A patch of protein surface rich in alanine and glycine gives a binder few side chains to grip. The site considered here, on a minor capsid protein from Pseudomonadota, combined such small residues with a phenylalanine, a leucine and several polar groups, spread over helices and loops. The problem for a nanobody was to cover the nonpolar surface without stranding the polar atoms beside it. Every structure and binding outcome described here was computed, and none was measured.

Target sequence: MDLKPLIDKLAADGFGTFGADLFIFQMPPSPRQAILLRERLQGTPINHELPGYYRTIFQMVVRHASYLDGMALAKQVSAALEVNQEGTVIGPLTFNFIRPQTEPVGFPVSEGNLIEFSVFFDVCFTV

Starting nanobody: QVQLQESGGGLVQPGGSLRLSCAASGSDIGIRVIGWYRQVPGKERELVATINKYGYKIFADSARGRFTISRGNAKNTVYLQMNNLKPEDTAVYYCWSRSSREYLEETWGQGTQVTVSS

Modelled complex:
């Protein structure tokens, strides 16, 4: 799945700038406050009986120094990514849905007193 | 199209406080990115603070900890509270907004002068 259209949406929504505080695949050690989208290791499954129809999972990660502010940001980003209306167009992709699997889950990063908040999303899109 | 009108600028002593207001018309600020830039003569406009439709706030390093941004959706107005003002905060402050759905469409206010001087 190409995650850039979703990053561009987050930038347009005022969550930051790609390459500065919005990232794909991995985040650099700085800045301390960042938002990452990444695809799971298995990638996007291909259904040969439904060409152009894709269903997969992606992960959103928020890194923050404050538990309360980080949780709030993760909830805001999750809400911004959610798509409940079939046929929603974002860039070159048409989404049937984007749904968070959970509320954000925070865990400490081993260095720097930072916390990462994770949400996995079920996603269905057509090309 | 959105129209932005700033108010609340003026002269203040170092360490003082000032509150800027930006009244928006023509669009609901609840669906926009909105905030403040400032410009010192001879320099480019620089970000001060923004707030998005979800309430997420971004501050320039120079503003962090001294300035707060809020919005009153019922009044379609955004506010910049500036505390502990310093002479280097002297600038023209512009209200700025961008539609979250039309990434390249920006709107600027006319600007309001803030002068911090003893």
């Amino acid at each position: 799945m190409d995650l850039k259209p979703l990053i561009d949406k987050l930038a347009a929504d005022g969550f930051g700038t790609f390459g500065a505080d919005l990232f794909i695949f991995q985040m650099p050690p700085s800045p301390r406050q960042a938002i990452l989208l990444r695809e799971r290791l298995q990638g996007t499954p291909i259904n040969h009986e439904l060409p152009g129809y894709y269903r997969t999972i992606f992960q959103m990660v928020v890194r923050h120094a404050s538990y309360l502010d980080g949780m709030a940001l993760a909830k805001q980003v999750s809400a911004a990514l959610e798509v409940n209306q079939e046929g929603t167009v974002i860039g070159p992709l048409t989404f049937n849905f984007i749904r968070p699997q959970t509320e954000p889950v925070g865990f400490p990063v081993s260095e720097g007193n930072l916390i990462e908040f994770s949400v996995f999303f079920d996603v269905c899109f057509t090309v | 199209q959105v129209q932005l009108q700033e108010s609340g600028g003026g002269l203040v002593q170092p360490g003082g406080s000032l509150r800027l207001s930006c009244a928006a018309s023509g669009s609901d600020i609840g669906i926009r990115v909105i905030g403040w830039y400032r410009q010192v003569p001879g320099k480019e406009r620089e970000l001060v603070a923004t707030i998005n439709k979800y309430g997420y706030k971004i501050f320039a390093d120079s503003a962090r900890g001294r300035f707060t941004i809020s919005r009153g959706n019922a009044k379609n107005t955004v506010y910049l509270q500036m505390n502990n003002l310093k002479p280097e905060d002297t600038a023209v402050y512009y209200c700025w907004s961008r539609s979250s759905r039309e990434y390249l469409e920006e709107t600027w206010g006319q600007g309001t002068q803030v002068t911090v001087s003893s």

Residues are numbered sequentially along each chain, not by an antibody scheme. Each round edited the parent, meaning the best design up to that point, and was judged against it.

## Round 1: Tyr54 and Tyr56

The first edits were Tyr54→Leu + Tyr56→Thr, both in the binder's CDR2 loop. Tyr54 lay against the target's Asp13, Phe15, Gln76, Ala79 and Ala80, with a backbone hydrogen bond to Gln76. Tyr56 rested on the target's Phe15 and Leu73 and hydrogen-bonded to Gln33.

Binding was predicted to worsen greatly, and the parent was kept. The variant could not be placed reliably on the target, probably because two smaller side chains could not cover the surface spanned by two rings.

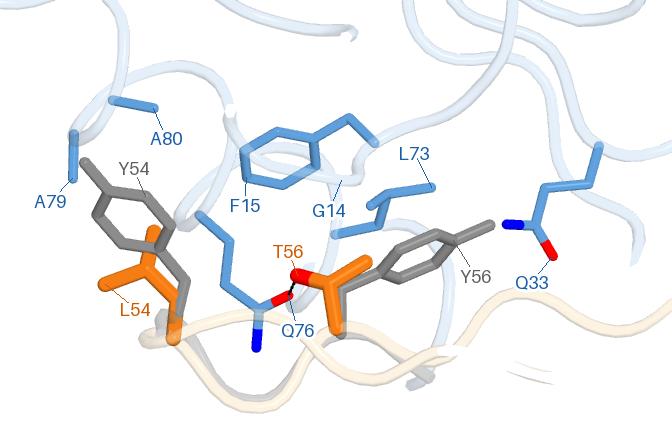
Tyr54→Leu + Tyr56→Thr near the target's Phe15, Leu73 and Gln76, with old side chains gray, new ones orange and target residues blue. Throughout, dashed lines are the polar contacts of just the one model drawn; the discussion ignores those that don't recur across predictions.

## Round 2: Asn52 and Tyr56

Asn52→Ser + Tyr56→Phe altered two hydrogen-bonding residues of CDR2. Asn52 bonded to the backbone of the target's Asp13 and touched Asp13 and Gly14, while Tyr56 bonded to Gln33.

The predicted change in binding was a large decrease, so neither edit was retained. No dependable pose emerged. Serine has less reach than asparagine and phenylalanine lacks tyrosine's hydroxyl, so either bond, or both, may have been lost.

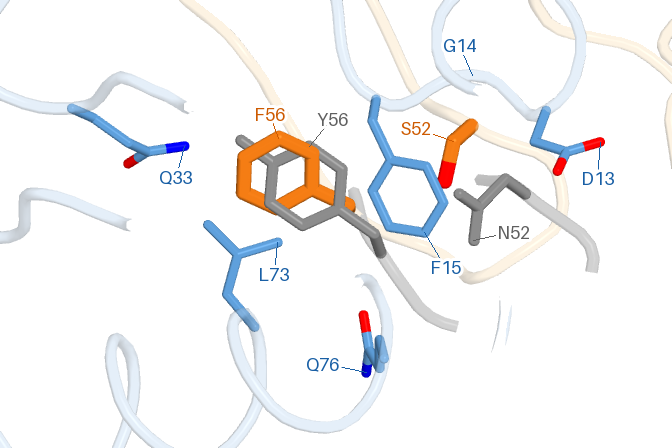
Asn52→Ser + Tyr56→Phe with the target's Asp13, Gly14, Phe15 and Gln33.

## Round 3: Ile58 and Tyr103

In Ile58→Lys + Tyr103→Gly, the CDR2 isoleucine had only grazed the target's Gly14, Phe15 and Gly16, and the CDR3 tyrosine had no lasting contact.

The modelled complex seemed more tightly bound, and this variant became the parent. Lys58 brushed the target's Gly14, Gly16 and Asp21, while Gly103 made no steady contact. Elsewhere, the binder's Leu104 settled against the target's Ala12, and Asn52 stopped packing against Gly14. Attraction between lysine and aspartate may have helped, as may a more pliable CDR3, but the two effects could not be separated.

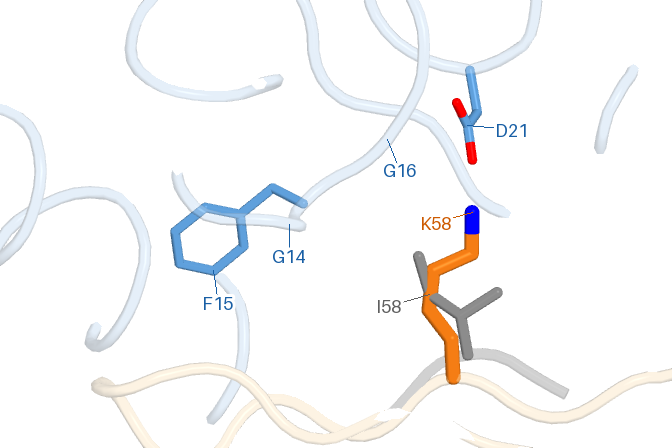
Ile58→Lys beside the target's Gly14, Phe15, Gly16 and Asp21.

## Round 4: Tyr54 and Gly55

Tyr54→Trp + Gly55→Arg enlarged two CDR2 neighbors. The tyrosine spanned the target's Asp13, Phe15 and the helix bearing Gln76, which the glycine just reached.

Relative to the parent, the variant was predicted to bind about equally well, and it was not adopted. Trp54 kept the tyrosine's contacts, including the backbone hydrogen bond, except for that with Ala79. Arg55 merely skimmed Gln76. Another broad, flat ring could apparently do the same job at position 54.

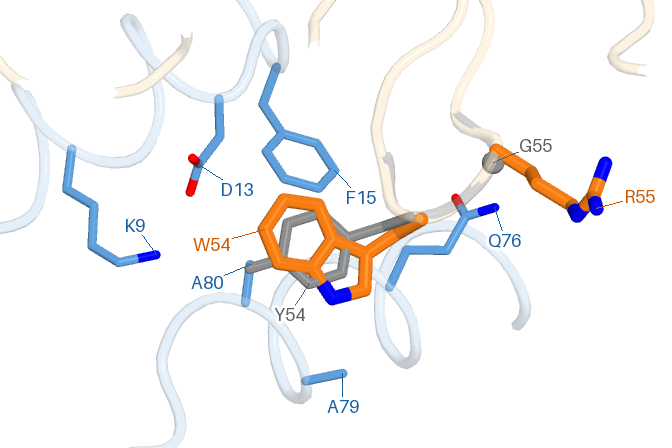
Tyr54→Trp + Gly55→Arg near the target's Asp13, Phe15, Gln76 and Ala80.

## Round 5: Val33, Tyr54 and Tyr56

Val33→Arg + Tyr54→Arg + Tyr56→His replaced a CDR1 valine that leaned on the target's Asp13, along with both tyrosines on Phe15.

The binder was now predicted to engage the target far less readily, and the parent stood. Its position became uncertain. Arginine can pair with aspartate, but any such attraction seemingly failed to repay the loss of nonpolar packing.

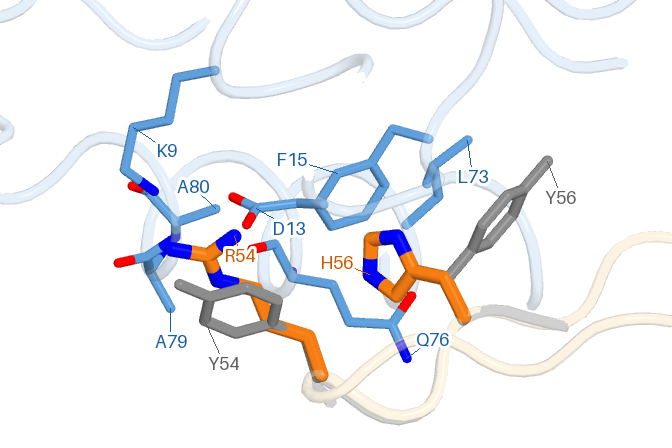
Tyr54→Arg + Tyr56→His, overlaid on the earlier design's pose, near the target's Asp13, Phe15 and Leu73.

## Round 6: Val33, Gly55 and Tyr56

Val33→Arg + Gly55→Lys + Tyr56→Asn changed the residues touching the target's Asp13, grazing Gln76 and covering Phe15 and Leu73, respectively.

Predicted binding worsened sharply, and the edits were dropped. No trustworthy arrangement was found even with Tyr54 intact. Since the Round 4 variant had tolerated a long, positive side chain at 55, the changes at 33 and 56 were the likelier causes.

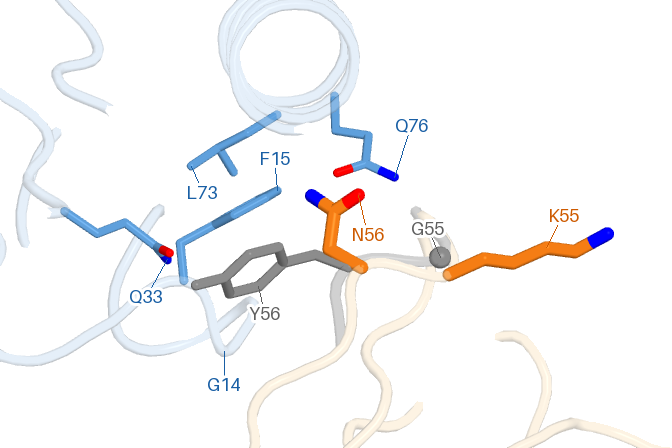
Gly55→Lys + Tyr56→Asn, superimposed on the earlier design's pose, near the target's Phe15, Gln33, Leu73 and Gln76.

## Round 7: Ile31, Val33 and Lys53

Ile31→Leu + Val33→Ile + Lys53→Arg made conservative exchanges in CDR1 and CDR2. Of the old residues, only Val33 had a steady target contact, with Asp13.

The computed change was an increase in binding, and all three edits passed into the new parent. Ile33 still lay against Asp13, while Leu31 and Arg53 formed no lasting contacts. Isoleucine's extra carbon may have improved the fit, though no single edit could be credited.

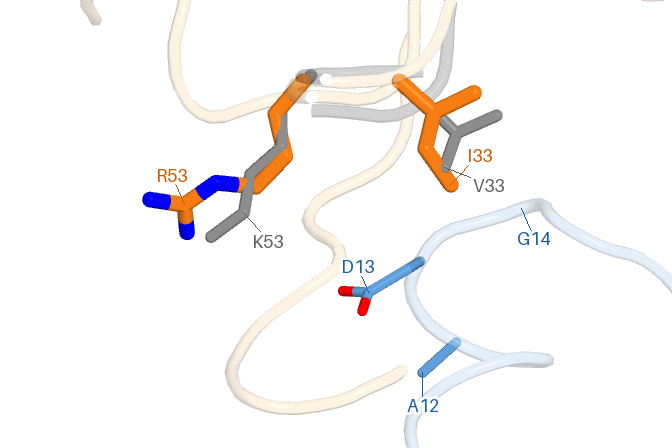
Val33→Ile + Lys53→Arg with the target's Ala12, Asp13 and Gly14.

## Round 8: Asp28 and Ile34

Asp28→Gly + Ile34→Met involved two CDR1 residues, neither in steady contact with the target.

With this pair, the predicted complex seemed more tightly bound, and the variant took over as parent. The new residues also stayed off the target, so contacts did not explain the gain. An indirect effect on loop shape was possible.

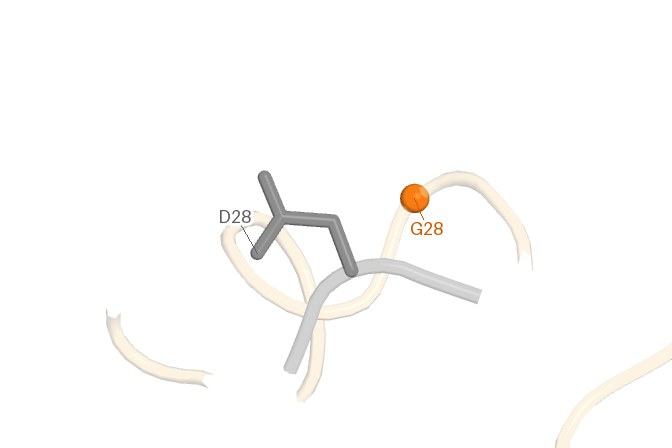
Asp28→Gly, with no target residue near enough to be drawn.

## Round 9: Tyr54 and Tyr56

Tyr54→His + Tyr56→Gln exchanged the two rings that shared the target's Phe15 and reached toward Ala80 and Leu73.

Compared with the parent, the variant was expected to bind far worse and was discarded. It had no well-defined pose. Both replacements can form hydrogen bonds, and histidine is aromatic, but they probably offered too little nonpolar surface.

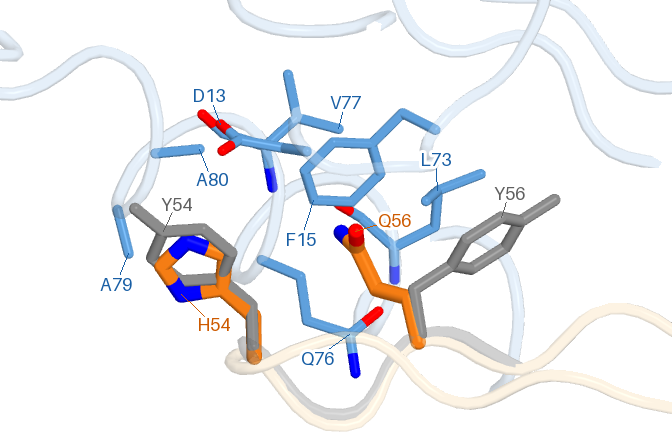
Tyr54→His + Tyr56→Gln, laid onto the earlier design's pose, near the target's Phe15, Leu73, Gln76 and Ala80.

## Round 10: Ile29 and Ser100

Ile29→Leu + Ser100→Gly changed a CDR1 residue with no steady contact and a CDR3 serine that lightly touched the target's Ala12 and Asp13.

The binder was predicted to bind less readily, so the parent remained. Leu29 stayed clear of the target, and Gly100 kept the same faint contacts, leaving the decline without an evident cause at the interface.

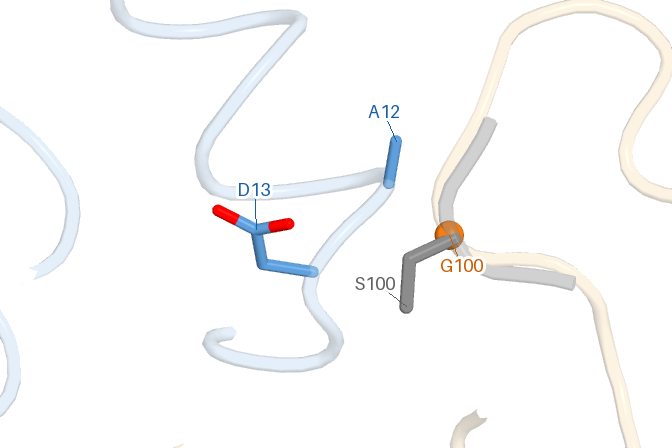
Ser100→Gly beside the target's Ala12 and Asp13.

## Round 11: Ile33, Asn52 and Tyr56

Ile33→Arg + Asn52→Gly + Tyr56→Asn replaced the residue resting on the target's Asp13, the one bonded to its backbone, and the ring on Phe15 and Leu73.

Modelled binding worsened greatly, and nothing was carried forward. The binder could not be located with confidence. Glycine has no side chain to supply a hydrogen bond, which may have compounded the two edits shared with Round 6.

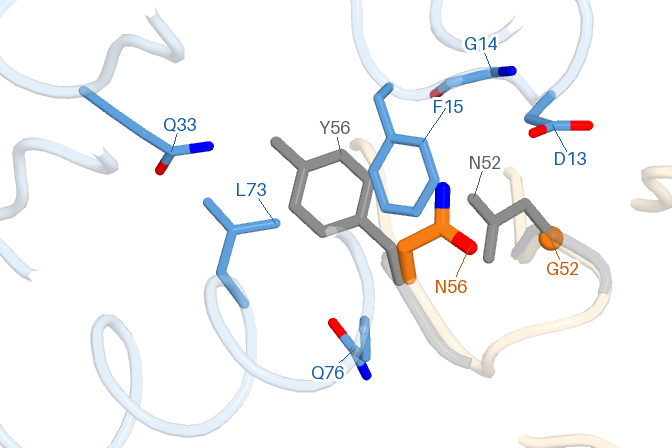
Asn52→Gly + Tyr56→Asn, overlaid on the earlier design's pose, with the target's Asp13, Gly14, Phe15 and Gln33.

## Round 12: Ser99 and Glu102

Ser99→Glu + Glu102→Leu moved a negative charge along CDR3. Ser99 had grazed the target's Ala12, and Glu102 had no persistent contact.

The predicted change was a decrease in binding, and the parent was retained. Glu99 still grazed Ala12 and Leu102 made no steady contact, but the binder's Leu104 lost its packing against Ala12. The edits may have shifted the loop enough to lift that leucine away.

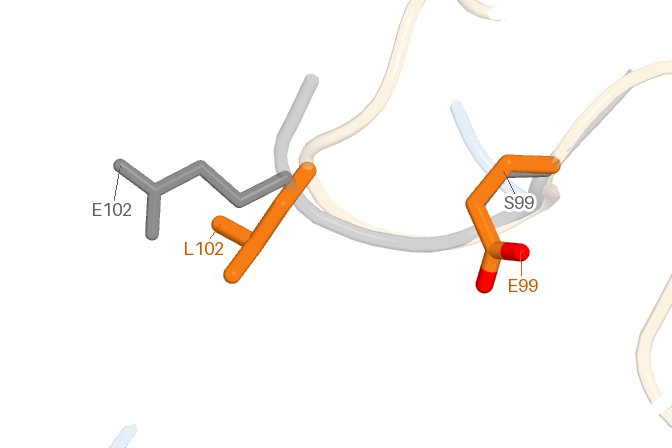
Ser99→Glu + Glu102→Leu, with no target residue close enough to appear.

## Round 13: Tyr54 and Tyr56

Tyr54→Val + Tyr56→Phe put purely nonpolar side chains in place of the tyrosines, which covered the target's Phe15 and hydrogen-bonded to Gln76 and Gln33.

The computed complex seemed much more loosely bound, and the pair was set aside. No convincing pose remained. Valine was probably too short to span the patch, and phenylalanine could offer Gln33 no hydroxyl.

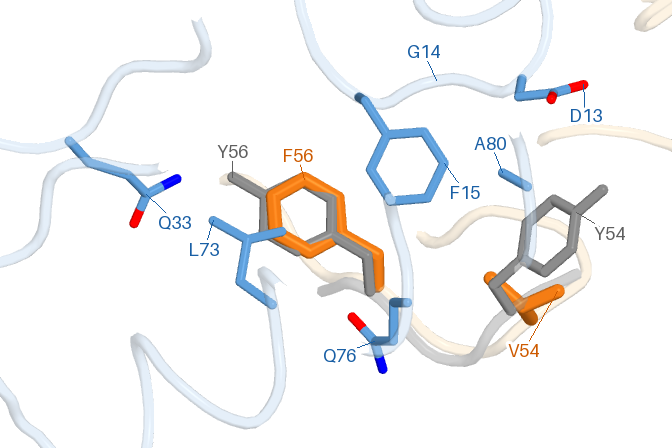
Tyr54→Val + Tyr56→Phe near the target's Phe15, Gln33, Leu73 and Gln76.

## Round 14: Tyr54 and Arg98

Tyr54→Gln + Arg98→Gln altered the ring between the target's Phe15 and Ala80, together with a CDR3 arginine. The arginine had hydrogen-bonded to the backbone of the target's Ala11 at the start, and to that of Ala12 in this parent.

Relative to the parent, the variant was predicted to bind far worse and was not kept. Its placement was unresolved. Glutamine plausibly lacked both the ring's breadth and the arginine's reach.

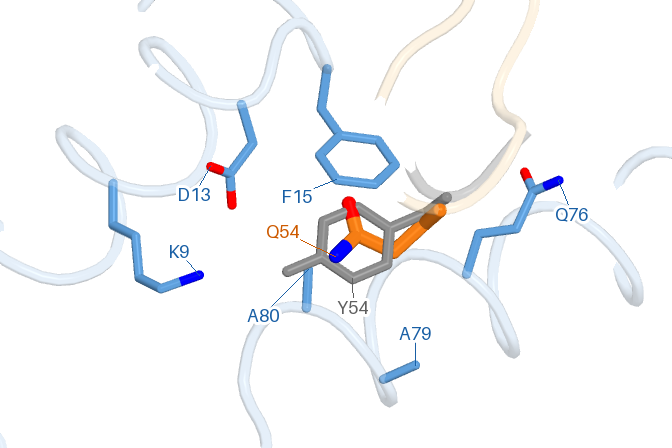
Tyr54→Gln with the target's Asp13, Phe15, Gln76 and Ala80.

## Round 15: Tyr54 and Arg98

Tyr54→Lys + Arg98→Ser again changed the ring on the target's Phe15 and the hydrogen-bond donor to Ala12.

The binder was expected to bind much less readily, leaving the parent in place. No reliable complex was obtained. Lysine might have approached the target's Asp13, but its flexible chain was probably a poor substitute for a ring, and serine was likely too short to reach Ala12.

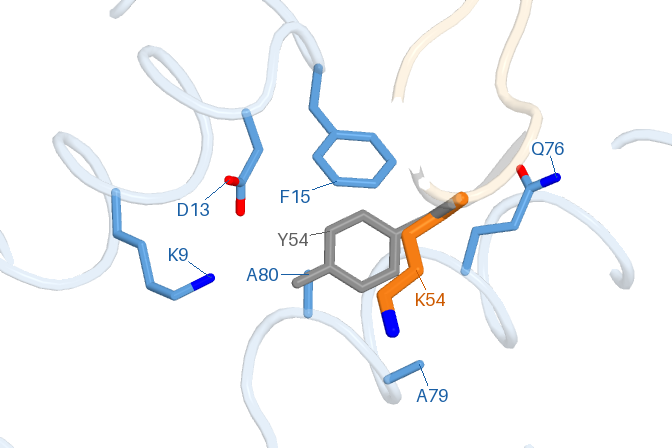
Tyr54→Lys, superimposed on the earlier design's pose, near the target's Lys9, Asp13, Phe15 and Gln76.

## Round 16: Tyr54, Arg98 and Ser100

Tyr54→Gln + Arg98→Trp + Ser100→Ile changed the same two positions and the serine that skimmed the target's Ala12 and Asp13.

Predicted binding fell steeply, and the edits were rejected. The pose was again uncertain. Added bulk in CDR3 apparently could not make up for losing the tyrosine and arginine, and may itself have crowded the target's helix.

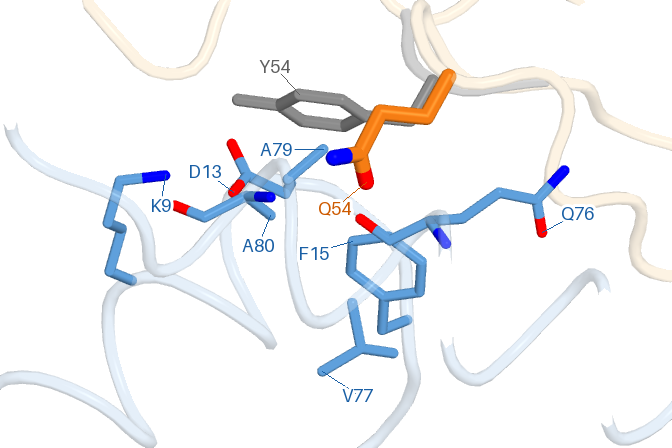
Tyr54→Gln, laid onto the earlier design's pose, near the target's Asp13, Phe15, Gln76 and Ala79.

## Round 17: Asn52 and Tyr54

Asn52→Asp + Tyr54→Ile replaced the amide bonded to the backbone of the target's Asp13 and the ring lying across Asp13, Phe15 and Gln76.

The modelled change was a large decrease in binding, and the parent was kept. No credible pose was found. Aspartate cannot normally donate a hydrogen bond and might have been repelled by Asp13, while isoleucine lacked a flat face.

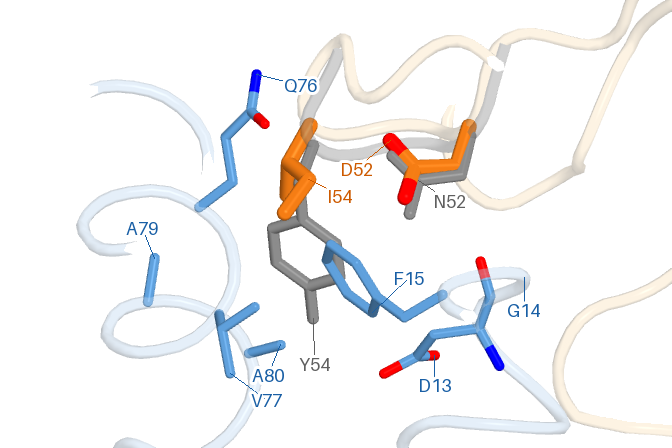
Asn52→Asp + Tyr54→Ile, overlaid on the earlier design's pose, with the target's Asp13, Gly14, Phe15 and Gln76.

## What the predictions favored

The best design was the one from Round 8, which had a confidently modelled interface and was predicted to bind far better than the start. It carried Asp28→Gly + Ile31→Leu + Val33→Ile + Ile34→Met + Lys53→Arg + Ile58→Lys + Tyr103→Gly.

Final nanobody: QVQLQESGGGLVQPGGSLRLSCAASGSGIGLRIMGWYRQVPGKERELVATINRYGYKKFADSARGRFTISRGNAKNTVYLQMNNLKPEDTAVYYCWSRSSREGLEETWGQGTQVTVSS

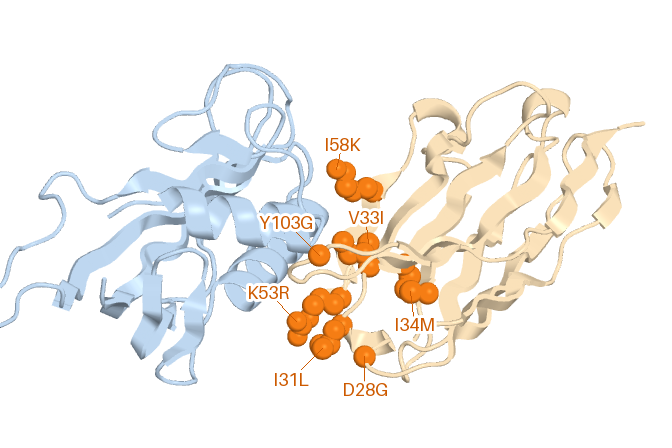
The final complex, with the target pale blue, the binder pale orange and side chains that differ from the start shown as orange spheres.

The predictions favored two large aromatic side chains in CDR2. Binder position 54 suited tyrosine, or tryptophan, spread over the target's Asp13, Phe15, Gln76 and Ala80, with the backbones of residue 54 and Gly55 hydrogen-bonded to Gln76 in the final model. Position 56 suited tyrosine, whose ring covered Phe15 and Leu73 and whose hydroxyl could meet Gln33.

Around these rings, the models favored hydrogen-bonding partners for the target's backbone, Asn52 for Asp13 and Arg98 for Ala12, and aliphatic packing, Ile33 on Asp13 and Leu104 on Ala12. Because edits always came in groups, the need for each residue was inferred rather than isolated.

The predicted gains came from edits at the rim or away from the target that left this core in place, although such edits could also cost predicted binding. The changes to avoid were smaller or charged side chains at 54, any replacement of Tyr56, arginine at 33, loss of Asn52 or Arg98, and CDR3 edits that drew Leu104 off the target.